Side-chain edits to a minibinder against an Eggerthella sinensis DOMON domain-containing protein

The target, a DOMON domain-containing protein from Eggerthella sinensis, or possibly one domain of it: MAAVAVALLLHWFGPSCTTSNETMTVNGDHLLIEGDLKNWSGKEANFLVVYDLYGADGVWLGNAVGMAFMVGSGETGRLYAFGTDVVVDTPLVDDAPPPYDVLIAMGSGEDGDGVRFENAGLVTRFRLKGAVSMAF

The starting binder, 72 residues with three helices: MKEYVDKFRIFVRAVLKMINSPGGNGMSTEKIKDGIRKSKKKLKEHEKEMTLDERARTYAFIEELEEELKKQ

Computed backbone of the complex, before any changes:
Amino acid sequence: MAAVAVALLLHWFGPSCTTSNETMTVNGDHLLIEGDLKNWSGKEANFLVVYDLYGADGVWLGNAVGMAFMVGSGETGRLYAFGTDVVVDTPLVDDAPPPYDVLIAMGSGEDGDGVRFENAGLVTRFRLKGAVSMAF
Amino acid sequence: MKEYVDKFRIFVRAVLKMINSPGGNGMSTEKIKDGIRKSKKKLKEHEKEMTLDERARTYAFIEELEEELKKQ
């Protein structure tokens, strides 16, 4: 009973989305994380996701940055996040515009074969750093 | 401020490019149209409450979705 009540309160006052079933693919200097994103925000939204990437012995190697596009209220959509040489340090805030470091990270792939990440082959583990809805 | 909106436009374009790249599951035409429709509705109903930057980002988002729709 108490655990169910806590879960419901976290649903009403907790994060705008949750992620699950992530898989990671590495191809040369490109790293892709795909997964599911469930929208808990009560409205259709675009979501920004950022992961921390780790290698051997827990060495932090960088970030992956991406989106889930136009996920309906209460629905599960697909997220796509790409490893990047750009460090993402700005705290993520719900219903805010994407921070500059996120824009730079993702925009770096616009002119080439996608976002490059020099250490892609060294990554052994990833962990969600944050996932938020985006304001436009 | 103009620089942020320009980078935001490039960000949206880059995400759309990567989602729709060969081997990806691309966005359906219907989802693109729905995003355009909802964003235009937001402007029609809420433009006076939106900041200049919010309006500019919303126009940029719509424009990028419209460009993507032309590729369909």

The site is largely hydrophobic. Binder helix 1 lies against target M67, F69, F82, L103 and M106, helix 2 reaches the target's acidic E44, and helix 3 meets target P97 and F136. All structures and changes in binding described here are computed, not measured. Each round edits the incumbent, the best binder so far, and is compared with it; only improvements carry forward.

1. What does F11Y do? It is predicted to leave binding about the same, so the starting design stays. Binder F11 sits in helix 1 among target M67, V102, L103, M106 and M134. The tyrosine variant cannot be placed reliably, so its contacts offer no explanation.

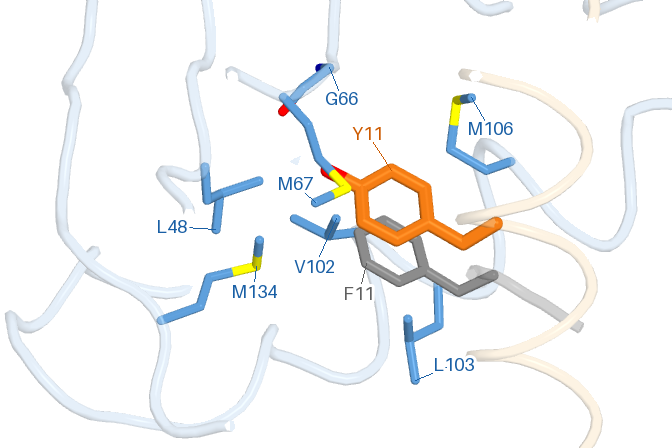
F11Y near target M67, V102 and M106, with the old side chain gray, the new one orange and target residues blue. Each close-up shows one of several predicted models, with close polar atoms joined by dashes; the discussion ignores those that don't recur across predictions.

2. How does the loop edit N25P fare? It is predicted to strengthen binding greatly and gives the new incumbent. The asparagine only grazes target Y80, whereas proline rests against both Y80 and L32. Its nonpolar ring probably suits these neighbours, and may also stiffen the loop.

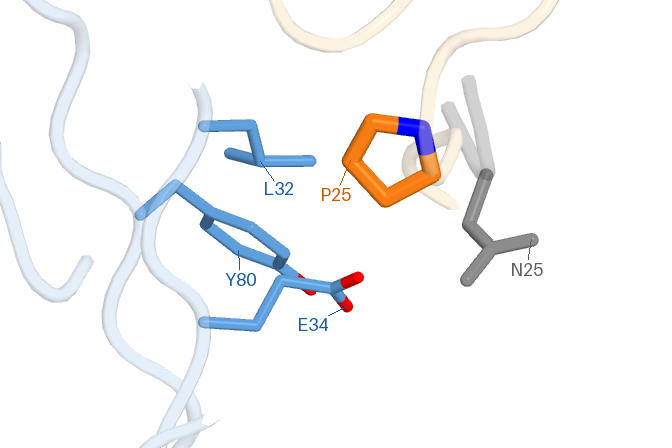
N25P beside target L32, E34 and Y80, with the old binder laid onto the new pose.

3. What comes of pairing M18K with D34R? The pair is predicted to be helpful, and both edits carry forward. In helix 1, lysine keeps methionine's contact with target F82 and trades G114 and V115 for L32 and Y80. In helix 2, arginine forms a salt bridge with target E44, where aspartate has no lasting partner. Opposite charges plausibly help, but the whole binder also shifts, and neither edit can be credited alone.

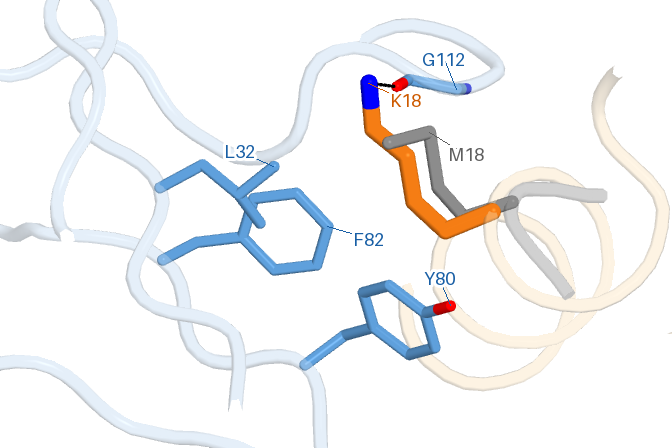
M18K near target L32, Y80 and F82, with the old binder laid onto the new pose.

4. Do R13E and K38R together alter binding? They are predicted to make little difference, and the incumbent stands. Neither side chain at binder position 13 holds a contact with the target. At position 38 in helix 2, arginine preserves lysine's salt bridge to target E44 and adds some packing, which suggests that either positive residue can serve.

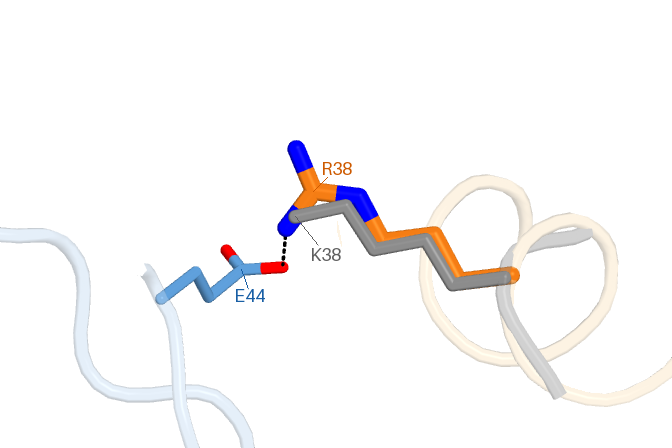
K38R beside target E44.

5. What happens with A14R in helix 1? Binding is predicted to weaken, so alanine stays. Arginine keeps alanine's contact with target F82, reaches G114 and V115, and hydrogen-bonds to the target backbone at M106, S108 and E110. However, binder F8 loses target M67 and binder V15 loses target Y80. Accommodating the long side chain may cost more than its new bonds return.

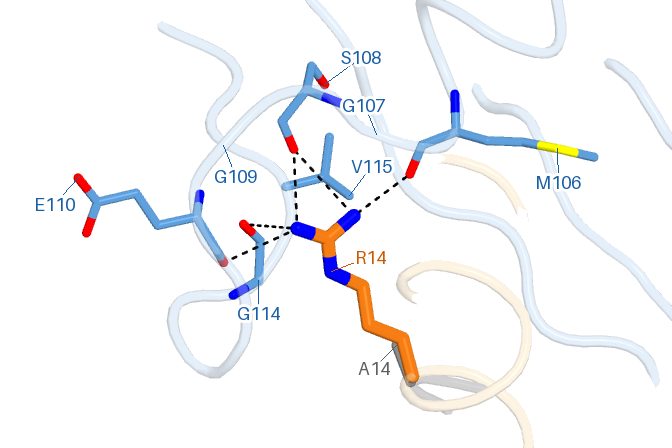
A14R among target M106, S108, E110, G114 and V115.

6. How does R57V in helix 3 compare? It is predicted to strengthen binding and joins the incumbent. Arginine lies against target L103 and F136, while valine meets P98 and F136. Binder Y4 also gains a hydrogen bond to the backbone of target P98. A compact, uncharged side chain seems to fit this nonpolar patch better.

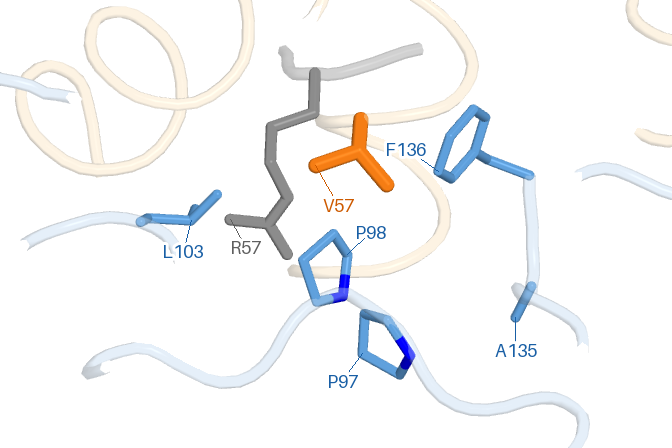
R57V near target P98, L103 and F136.

7. What is the effect of K18A with E54R? Together they are predicted to be harmful, and both are dropped. Alanine at binder position 18 keeps target Y80 but gives up L32 and F82. In helix 3, arginine loses glutamate's contact with target P97, while staying against A135 and hydrogen-bonding to its backbone. Lost packing could explain the decline, though each edit's share is unknown.

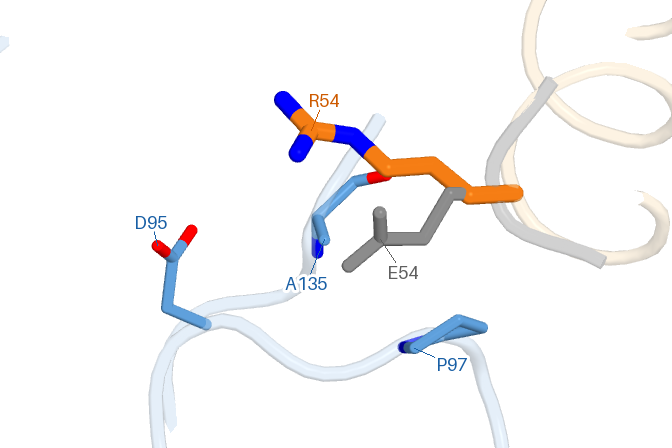
E54R near target D95, P97 and A135.

8. What does F11Y do in the present incumbent? Here it is predicted to weaken binding and is set aside. Phenylalanine nestles among target L48, V65, G66, M67, V102 and M106. Tyrosine hydrogen-bonds to the backbone of target V65 and G66 and touches F82, but leaves L48 and V102. Those bonds may not repay burying a hydroxyl in this pose; the contrast with round 1 suggests that the cost depends on the surrounding design.

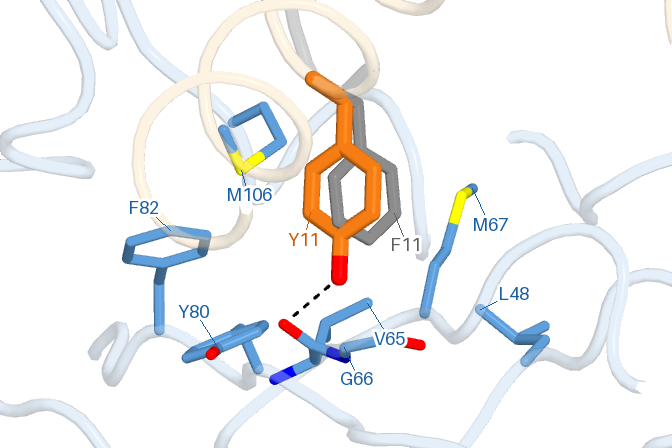
F11Y among target L48, V65, G66, M67 and F82.

9. Where does V57Y lead? Weaker binding is predicted, so valine remains. Tyrosine keeps target P98 and exchanges F136 for P97 and L103, while binder Y4 loses its hydrogen bond to target P98. That bond is also missing with arginine just before round 6, so bulk at position 57 may disturb the seating of helix 1.

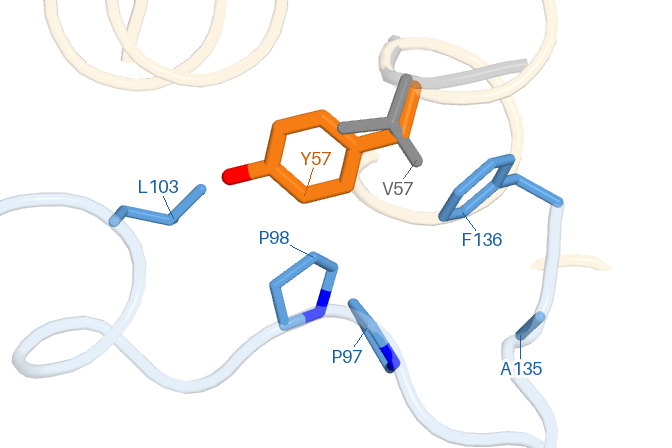
V57Y near target P97, P98, L103 and F136.

10. How do F8E and F61S fare together? They are predicted to be very harmful, and neither is kept. Binder F8 in helix 1 touches target M67, P98, L103 and F136, of which glutamate retains only L103. Binder F61 in helix 3 covers target N46, F69 and F136, whereas serine merely brushes F69. Replacing both rings with polar groups probably leaves this hydrophobic surface poorly covered, though the round cannot divide the loss between them.

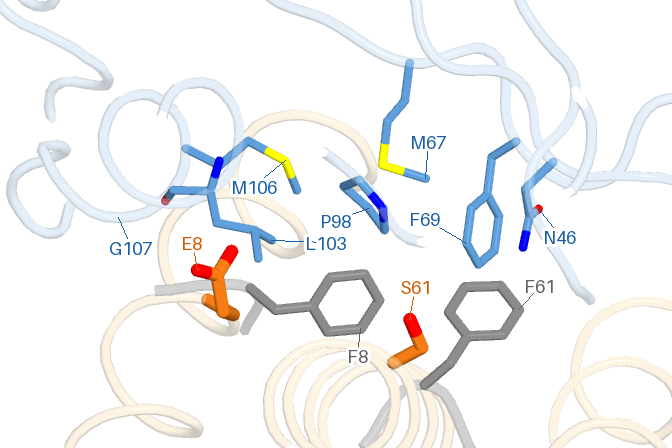
F8E and F61S with target N46, M67, F69, P98 and L103.

11. Does G24K in the loop matter? It is predicted to be harmless but no improvement, so glycine stays. Glycine scarcely reaches target Y80, while lysine forms a salt bridge with target E34. Binder P25 meanwhile loses target R78. A charge pair competing with water may bring little net benefit.

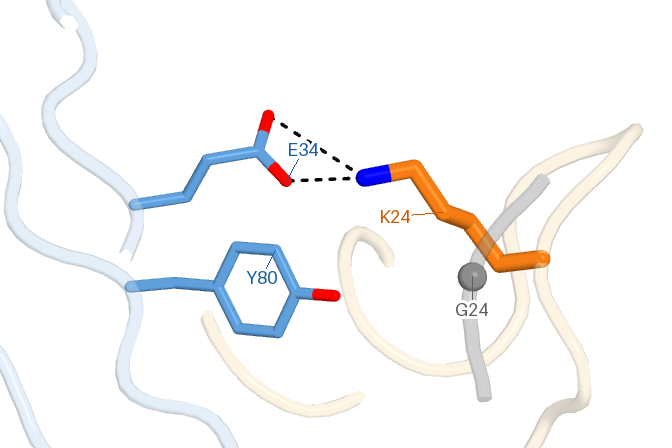
G24K beside target E34 and Y80.

12. What follows from K17Y in helix 1? Predicted binding holds about steady, and the incumbent is unchanged. Tyrosine keeps lysine's contact with target G112 but lacks its salt bridge to D113. Binder K18 takes up that bridge, which may compensate.

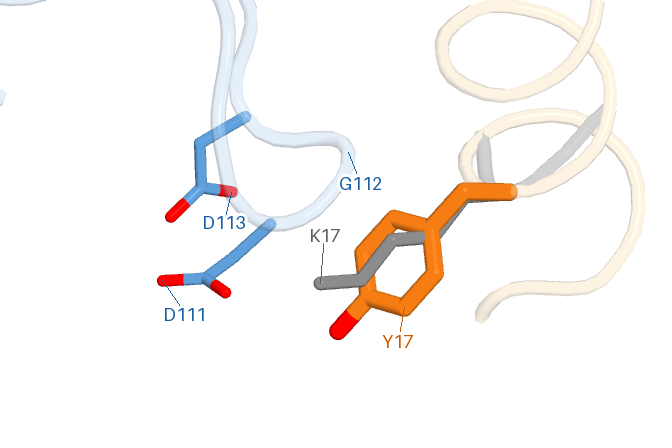
K17Y beside target D111, G112 and D113.

13. What does F61N do? The edit is predicted to weaken binding and is discarded. Asparagine only skims target N46, F69 and F136, all of which phenylalanine presses against. Binder F8 also loses target F136, and binder V15 loses target F69. As with serine, a small polar group appears unable to fill the ring's place.

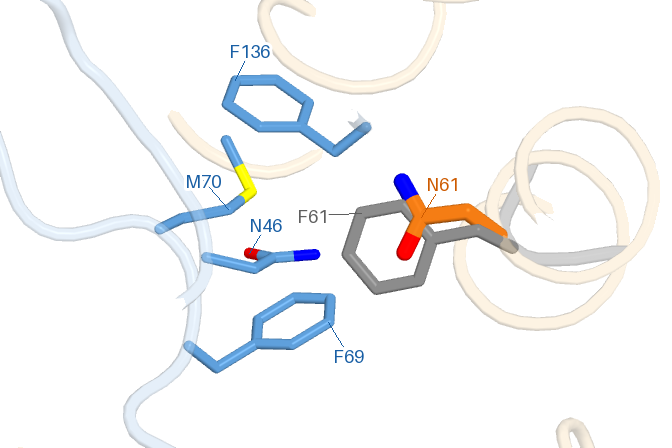
F61N near target N46, F69, M70 and F136.

14. How does F11M compare? It is predicted to be roughly neutral, so phenylalanine remains. Methionine keeps target V65, M67, V102 and M106, and exchanges L48 and G66 for L103. Taken with the tyrosine rounds, this suggests that nonpolar packing matters more here than an aromatic ring.

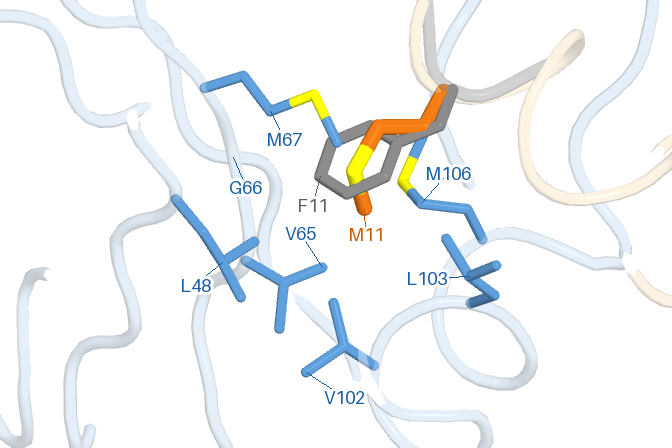
F11M among target V65, M67, V102, L103 and M106.

15. What is the result of V15A in helix 1? Binding is predicted to weaken sharply, and valine is retained. Valine spans target M67 and F69, but alanine reaches only F69. Binder F11 also loses target L48 and V102, so the shorter side chain may loosen packing a helical turn away.

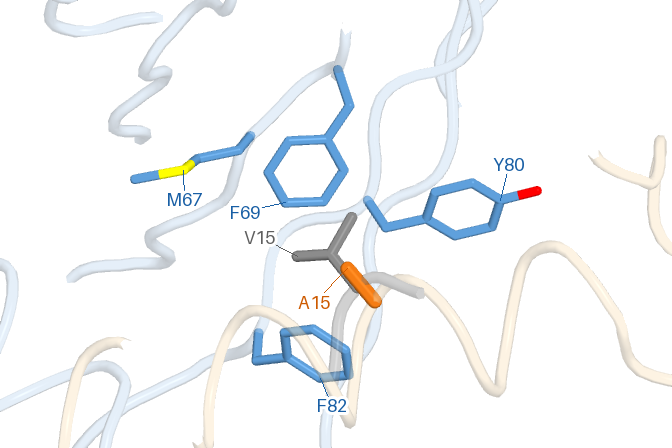
V15A near target M67, F69, Y80 and F82.

16. What happens with I19M in helix 1? It is predicted to be strongly harmful, so isoleucine stays. Methionine keeps isoleucine's contact with target Y80 and adds F69, but binder F8, I10 and F11 lose target P98, G107 and L48, respectively. The longer, unbranched chain may unsettle the helix, although the contacts do not readily explain so large a drop.

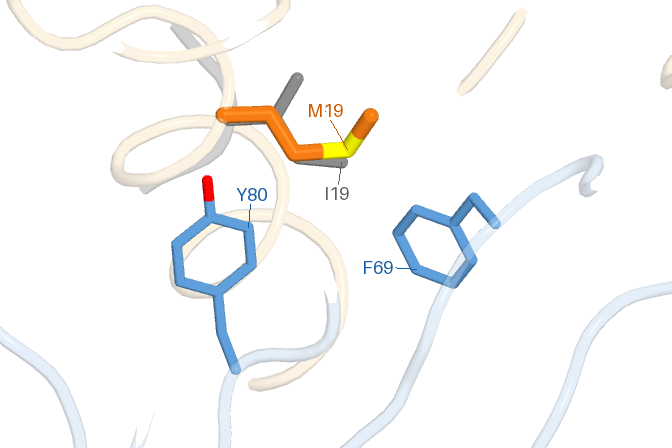
I19M beside target F69 and Y80.

The best design overall is the incumbent from round 6, which carries M18K, N25P, D34R and R57V and is predicted to bind far more strongly than the start: MKEYVDKFRIFVRAVLKKINSPGGPGMSTEKIKRGIRKSKKKLKEHEKEMTLDERAVTYAFIEELEEELKKQ

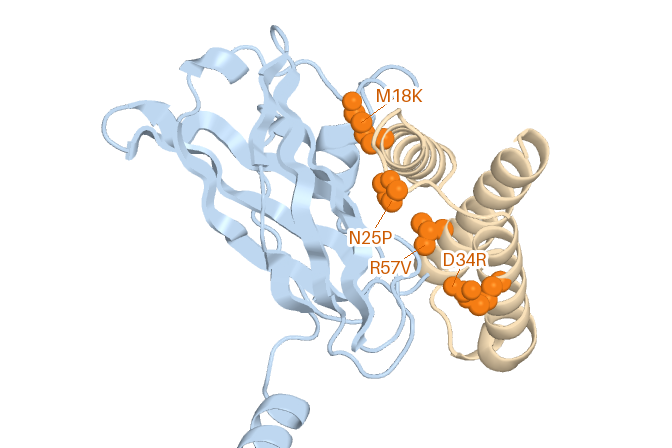
The final complex, with the target pale blue, the binder pale orange and side chains that differ from the start as orange spheres.

Against this target, the predictions favor a closely fitted hydrophobic face, with binder F8, F11, V15 and I19 in helix 1 and F61 in helix 3 covering target M67, F69, Y80, M106 and F136. Binder position 11 accepts phenylalanine or methionine, while 15, 19 and 57 do best with branched nonpolar side chains. Around this core, the predictions favor proline at 25, alanine at 14, lysine at 18, and positive residues at 34 and 38 facing target E44, though the evidence for the last three positions comes only from paired edits.

They disfavor small or polar replacements for the binder's F8 and F61 pair, shortening V15, methionine at 19, and bulk at 14 or 57. An added hydrogen bond or salt bridge is no assurance of stronger predicted binding, especially where hydrophobic packing is lost to make room for it.